# Editing a minibinder against an archaeal DinB-like protein

The target is a DinB-like domain-containing protein from Archaea, and the sequence here may be just one domain of it. Its binding site is largely helical, mixing aromatic and aliphatic side chains with polar and positively charged ones, and bordered by loops and strands.

Target sequence: MPESIKSLKFVYDYAKSLFEKRKDNHFEESMNTPLFKREKTAQYLFIHSISTLYMAMKKMDNPNASSTEITIKLDPESTAPLHEQLLDLFSKAIEAYVEVRVKYTEEDLKETFESPFGREMTYEDWFGFIIHHTIGHIYQAFRLQAIYLRHKV

Starting 85-residue minibinder: MSEREEVVDDLKFFISFTRASGDLYLKFGLDPEQIIGFLEDIVRHILDILDFYKNNSTPLSSEDIEELRREMLSVYYEFLEIAAQ

Co-folded model of the target and the binder:
Amino acid sequence: MPESIKSLKFVYDYAKSLFEKRKDNHFEESMNTPLFKREKTAQYLFIHSISTLYMAMKKMDNPNASSTEITIKLDPESTAPLHEQLLDLFSKAIEAYVEVRVKYTEEDLKETFESPFGREMTYEDWFGFIIHHTIGHIYQAFRLQAIYLRHKV
Amino acid sequence: MSEREEVVDDLKFFISFTRASGDLYLKFGLDPEQIIGFLEDIVRHILDILDFYKNNSTPLSSEDIEELRREMLSVYYEFLEIAAQ
């Protein structure tokens, strides 16, 4: 199993454990309260990172995918708890990554393609970028949530 | 591990992650302006946390806060300098 898949699954398990501890302690406030006058809340960063991953993988799978096919977002009609909805979206983004990533052999990863940055990149470098971007923003979200909860006592 | 040590380690990890991100983006051949764009949000995030801790009750000493601030700014200025070349 590719290391990047193990990394995403580890971060998912960590998010699940963290959200379980926090679900009954101002969870929605911790996710949605702007801190430091920032516009980007913990929820924004969490969803931005997983939706970017999802979109990137769906476009690799089908370059002609419609806007609807490449978009994941919270369902405004859902009555499920927010922590469950966020984990469900993350799971869907991980599934999209796994479905694409497992198609690439070590030799395939060395091949180049025209990346979304408008430059030729190897697939290895592109997957490295998208994983690093995803994990980085998810950890930012965890930090913002932690700060809110520490100081909301 | 003490609360102070946990907070310091967490912030040092994130500073190291920021440097690693910048190094990876240079390896990928992204334009310096794109690199700065990706890094600025993370850098500002860390600096805002340190400003919050400076002005509120915290397990961190003033020396901890200033050392972490210096470390974060050092990483950021390194990439700004590269972008200016």

Every structure and binding effect described here is computed rather than measured. Each design is made from the incumbent, the best sequence so far, and compared with it. Edits are always to the binder, and target residues are identified as such.

## D41Q+R44N

D41Q+R44N leaves predicted affinity about the same. In the binder's second helix, D41 forms salt bridges with target R38 and K40 and a hydrogen bond with target Q140, whereas neutral glutamine only grazes them. Position 44 is peripheral either way. Binder D31 also loses its bridge to target R119, suggesting that these charge pairs add little.

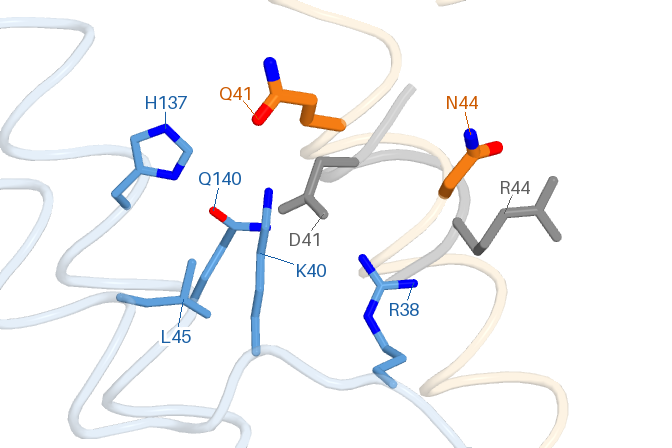
D41Q+R44N, with old side chains gray, new ones orange, and target residues including R38, K40 and Q140 blue. Dashes in these pictures mark polar contacts in a single prediction; the text goes by what most predictions agree on, which may be fewer bonds.

## F14Y+L24F

With F14Y+L24F, the design is less likely to bind, by the model. In the first helix, F14 lies against target Y139 and Q140, and L24 against target H132. Both edits add bulk, so crowding is plausible, but the new complex cannot be modelled reliably enough to tell.

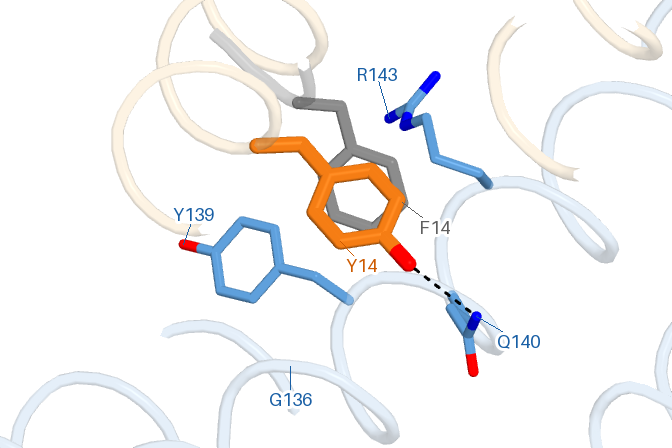
F14Y beside target G136, Y139, Q140 and R143.

## H45D

H45D makes little difference to predicted affinity. The histidine, in the second helix, rests on target Q140 and L144. Aspartate gives up the leucine contact but gains a salt bridge to target R38 and a hydrogen bond to target Q140, which binder D41 loses. Gains and losses may cancel, and the starting design remains the incumbent.

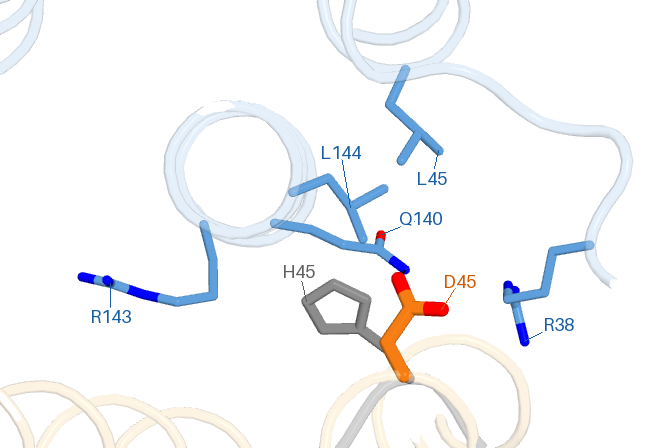
H45D with target R38, Q140, R143 and L144.

## F14A+D31S

Predicted affinity is much higher with F14A+D31S, which becomes the incumbent. Alanine abandons the ring's contacts with target Y139 and Q140, and serine, in the loop after the first helix, drops the bridge to target R119. Binder H45 gains a hydrogen bond to target R143, while D41 loses its bond to target Q140. Removing a bulky ring may let the helices settle better, though neither edit is tested alone.

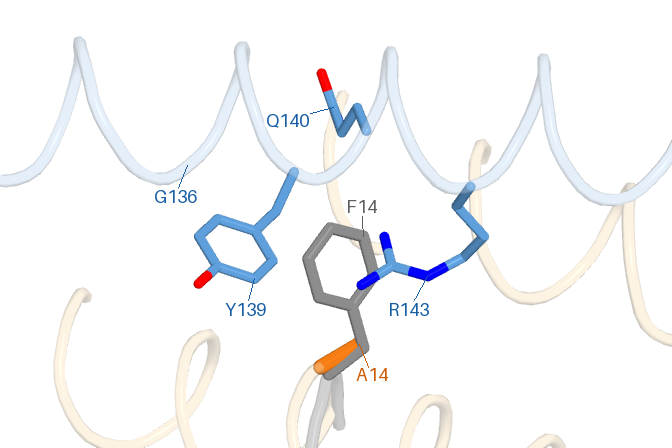
F14A facing target Y139, Q140 and R143.

## F28I

F28I is predicted to stabilize the complex and is carried forward. At the end of the first helix, isoleucine meets target M121, D125 and F129, just as phenylalanine does. The smaller, branched side chain may fit this patch better, but the contacts alone do not explain the gain.

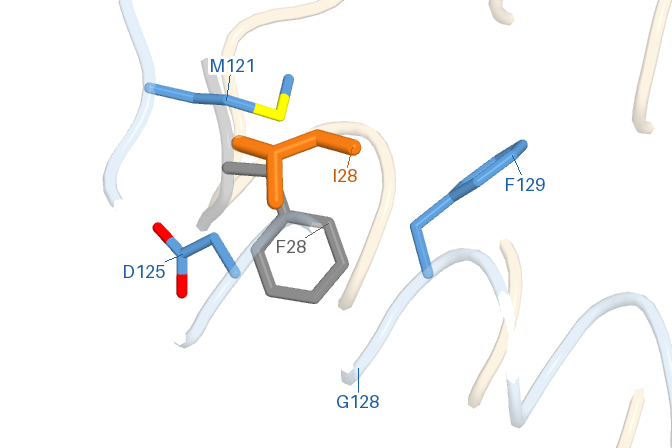
F28I among target M121, D125, G128 and F129.

## D41T

The D41T design is about as likely to bind as the incumbent, by the model. Here D41 only brushes target K40 and H137, so little is given up when threonine makes no lasting contact.

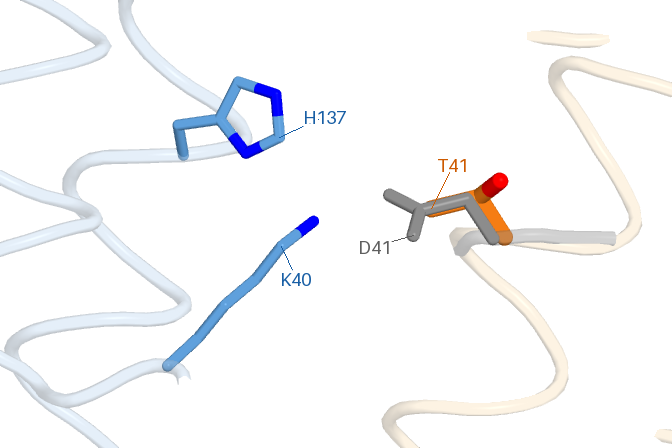
D41T near target K40 and H137.

## G29E

Predicted affinity holds steady with G29E, and glycine stays. This loop position hydrogen-bonds to target R119 through the backbone, an interaction that survives the added side chain.

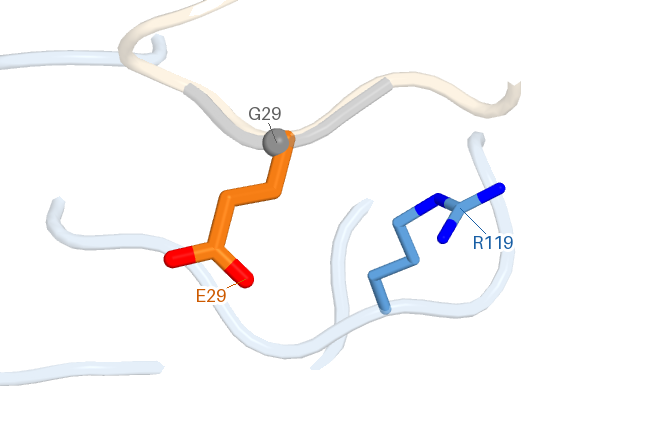
G29E next to target R119.

## F13W+F17I+L24P

F13W+F17I+L24P is predicted to destabilize the complex severely. Tryptophan adds target I135 to the existing Y139 contact, but isoleucine at 17 loses target I135 and G136, keeping only H132. Proline at 24 leaves that histidine, and binder S21 loses its hydrogen bond to it. Proline lacks the backbone NH that helices rely on and may distort the first helix, although its share of the loss is not isolated.

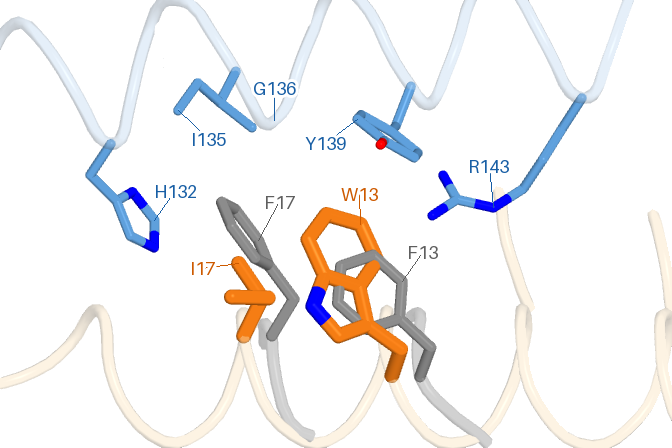
F13W+F17I against target H132, I135, G136 and Y139.

## K27E+I42D+P59I

K27E+I42D+P59I is more likely to bind, by the model, and takes over as incumbent. Glutamate at 27 removes the first helix's salt bridge to target D125. In the second helix, D42 turns a glancing contact with target Q140 into a hydrogen bond, while I59 brings a previously unengaged loop position against target H151.

Elsewhere, binder V7 reaches target R150, I49 reaches target L144, and Q34 hydrogen-bonds to the backbone of target F117. The broader interface probably outweighs the lost bridge, but no single edit can take the credit.

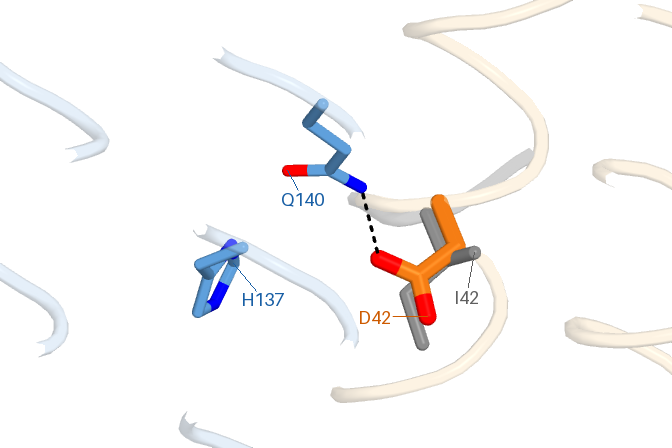
I42D beside target H137 and Q140.

## Y25M+I28R+Y53I

Predicted affinity is far lower with Y25M+I28R+Y53I. Methionine retains the tyrosine's contact with target F129. Arginine pairs with target D125 but gives up target M121 and F129, and isoleucine at 53, in the second helix, loses target I147 and H151. A new salt bridge seems poor compensation for lost packing in both patches.

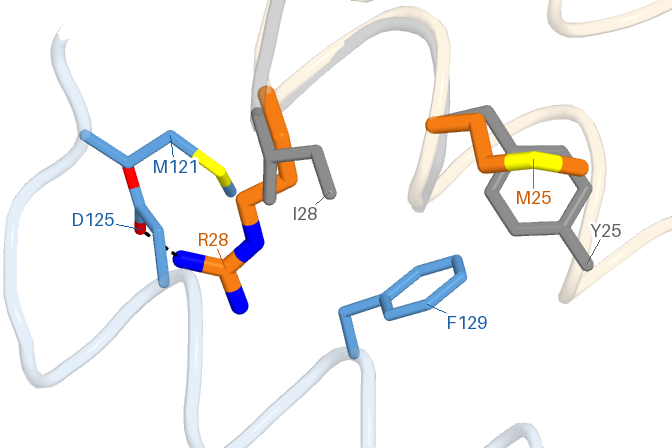
Y25M+I28R with target M121, D125 and F129.

## E6K+F17W

E6K+F17W neither stabilizes nor destabilizes the modelled complex appreciably. Lysine, early in the first helix, forfeits the salt bridge to target R150. Tryptophan still covers target H132, I135 and G136, and adds a hydrogen bond to the histidine. The effects could be small or offsetting, and neither edit is kept.

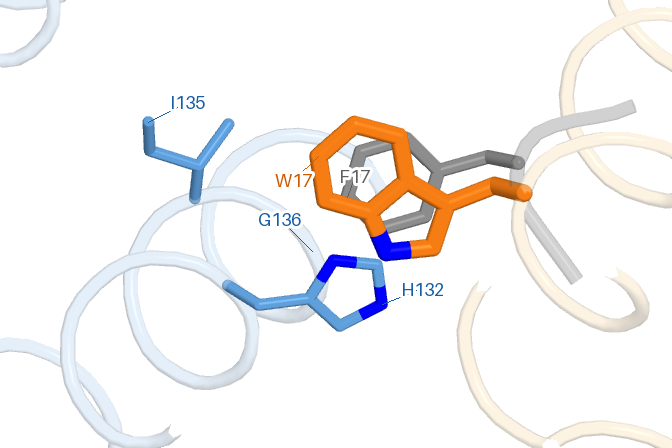
F17W over target H132, I135 and G136.

## L24D+I49L

L24D+I49L is much less likely to bind, by the model. Short, charged aspartate nearly loses touch with target H132. Leucine at 49, in the second helix, keeps target F36, R143 and I147 but misses target L144. Both edits thin the packing, and either could drive the loss.

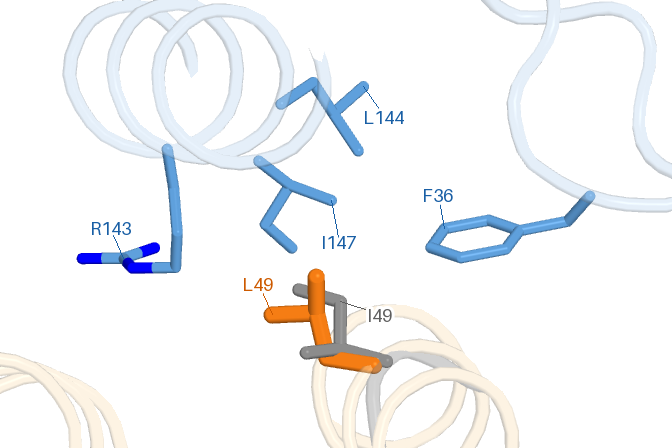
I49L among target F36, R143, L144 and I147.

## F17W+Q34I+D41E

With F17W+Q34I+D41E, predicted affinity is essentially unchanged, so the incumbent stands. Tryptophan again hydrogen-bonds to target H132. Isoleucine stays against target F117 but cannot replace glutamine's bond to its backbone, and glutamate at 41 loses the bridge to target K40. Position 17 appears to have room for a larger aromatic ring.

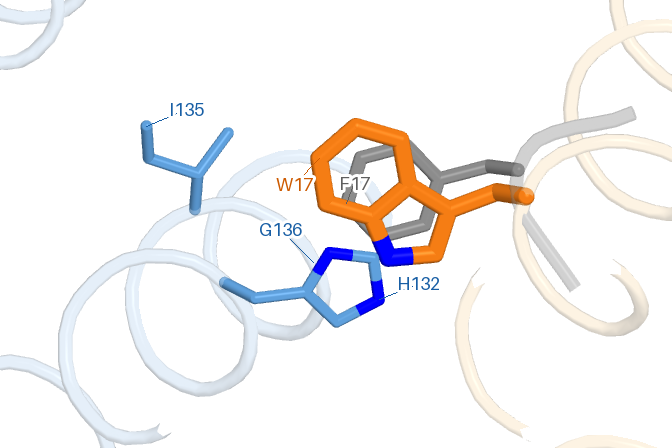
F17W alongside target H132, I135 and G136.

## H45Q+Y53Q

H45Q+Y53Q is predicted to destabilize the complex greatly. Q45 hydrogen-bonds to target R143 and the backbone of target Q140, but loses target L144. Q53 trades the ring's packing against target I147 and H151 for a hydrogen bond to the latter. Binder I49 also slips off target L144. Flexible amides apparently cannot replace the surface that these rings together supply.

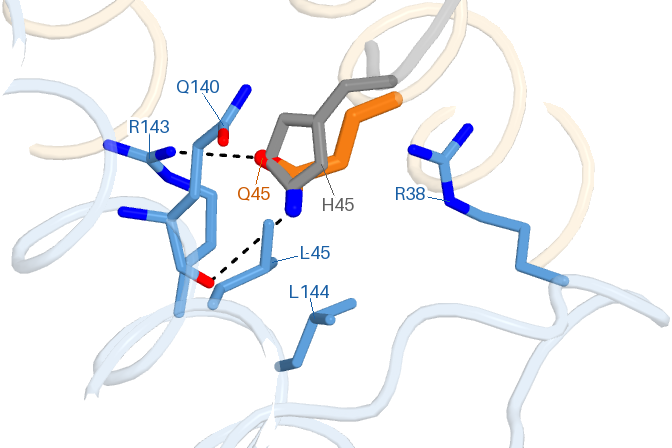
H45Q near target Q140, R143 and L144.

## T58D

T58D has no clear effect on predicted affinity and is not kept. Neither threonine nor aspartate at this loop position engages the target consistently, which fits the outcome.

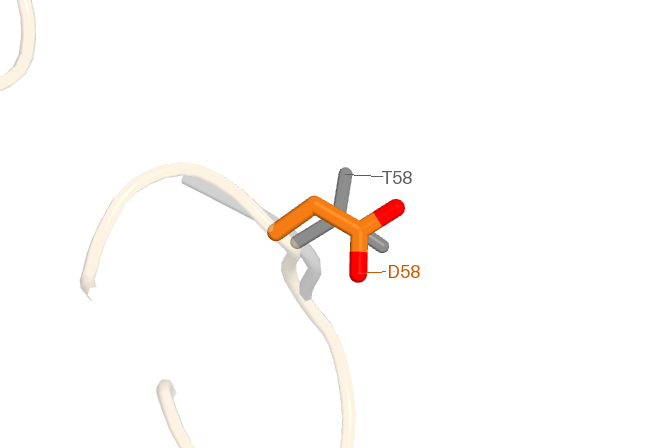
T58D, with no target residue close enough to draw.

## D10T+H45M

For D10T+H45M, predicted affinity is much lower. Threonine, in the first helix, still touches target R143 but lacks the charge for a salt bridge. Methionine contacts target R38, Q140 and L144 but loses histidine's hydrogen bond to target R143. Stripping that arginine of polar partners is a plausible cause, though binder Q34, D41 and I49 lose interactions too.

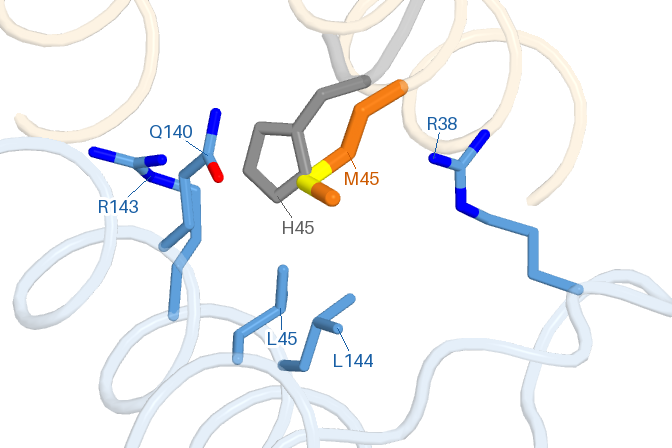
H45M with target R38, Q140, R143 and L144.

## E3D+D41E

By the model, E3D+D41E is about as likely to bind as the incumbent, which stays. Both edits preserve charge but alter reach: D3, early in the first helix, draws back from target R150, and E41 loses the bridge to target K40. Neither contact seems essential.

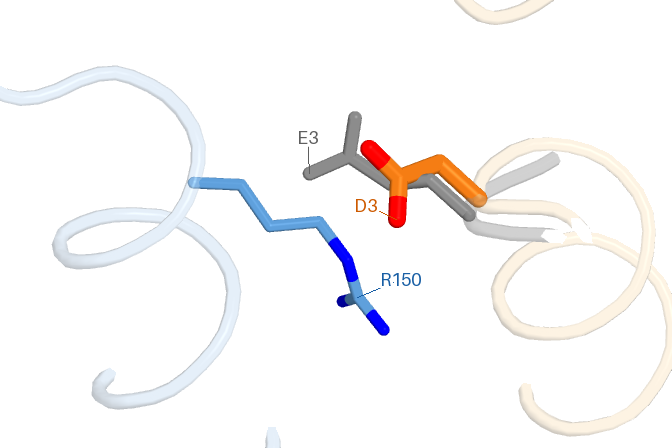
E3D near target R150.

## D41T+I49Y

D41T+I49Y is predicted to destabilize the complex. Threonine loses the bridge to target K40, while tyrosine keeps isoleucine's partners, target F36, R143, L144 and I147. Binder H45, however, loses its hold on target Q140, R143 and L144. Since D41T alone is neutral in an earlier incumbent, the likelier cause is the bulky tyrosine displacing its neighbour one helical turn away.

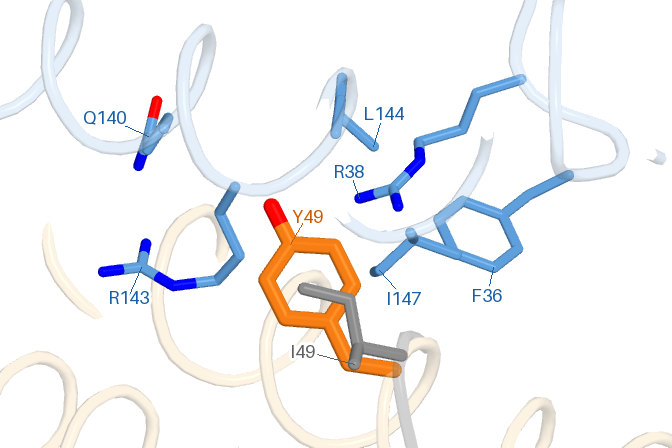
I49Y among target F36, Q140, R143, L144 and I147.

## What this target wants from a binder

The best design overall carries F14A+K27E+F28I+D31S+I42D+P59I. Its predicted affinity is far higher than that of the starting design, and its interface is modelled with confidence.

Final sequence: MSEREEVVDDLKFAISFTRASGDLYLEIGLSPEQIIGFLEDDVRHILDILDFYKNNSTILSSEDIEELRREMLSVYYEFLEIAAQ

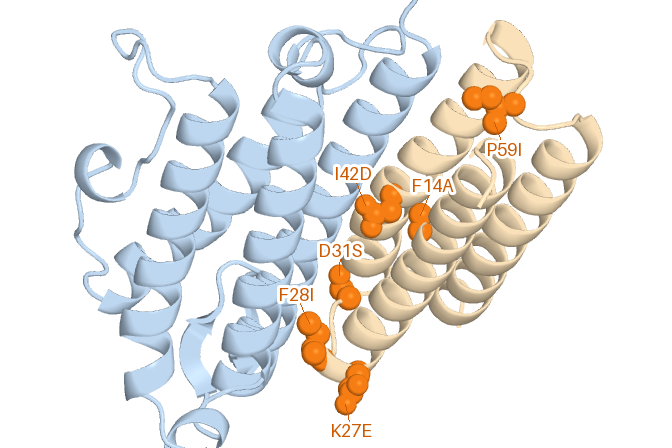
The final complex, with the target pale blue, the binder pale orange, and side chains that differ from the start as orange spheres.

Along the binder's first helix, the predictions favor nonpolar side chains of the right size: an aromatic ring at 17 over target H132, I135 and G136, leucine at 24 against target H132, and isoleucine at 28 against target M121 and F129. Alanine at 14 is favored together with serine at 31.

In the second helix and the loop beyond, they favor isoleucine at 49 between target F36, L144 and I147, with F52, Y53 and I59 gathered around target H151. The favored polar contacts lie mid-site, where binder D10 and H45 engage target R143 and D42 bonds to target Q140. Aspartate is also tolerated at 45 in the starting design, and binder positions 3, 29, 41 and 58 show room for variation.

The predictions disfavor designs that put proline in the first helix, add bulk at 14 and 24 or at 49, remove the polar partners of target R143, or exchange nonpolar packing for charges and amides. Most of that evidence comes from combined edits, so it speaks more firmly to these patterns than to any one substitution.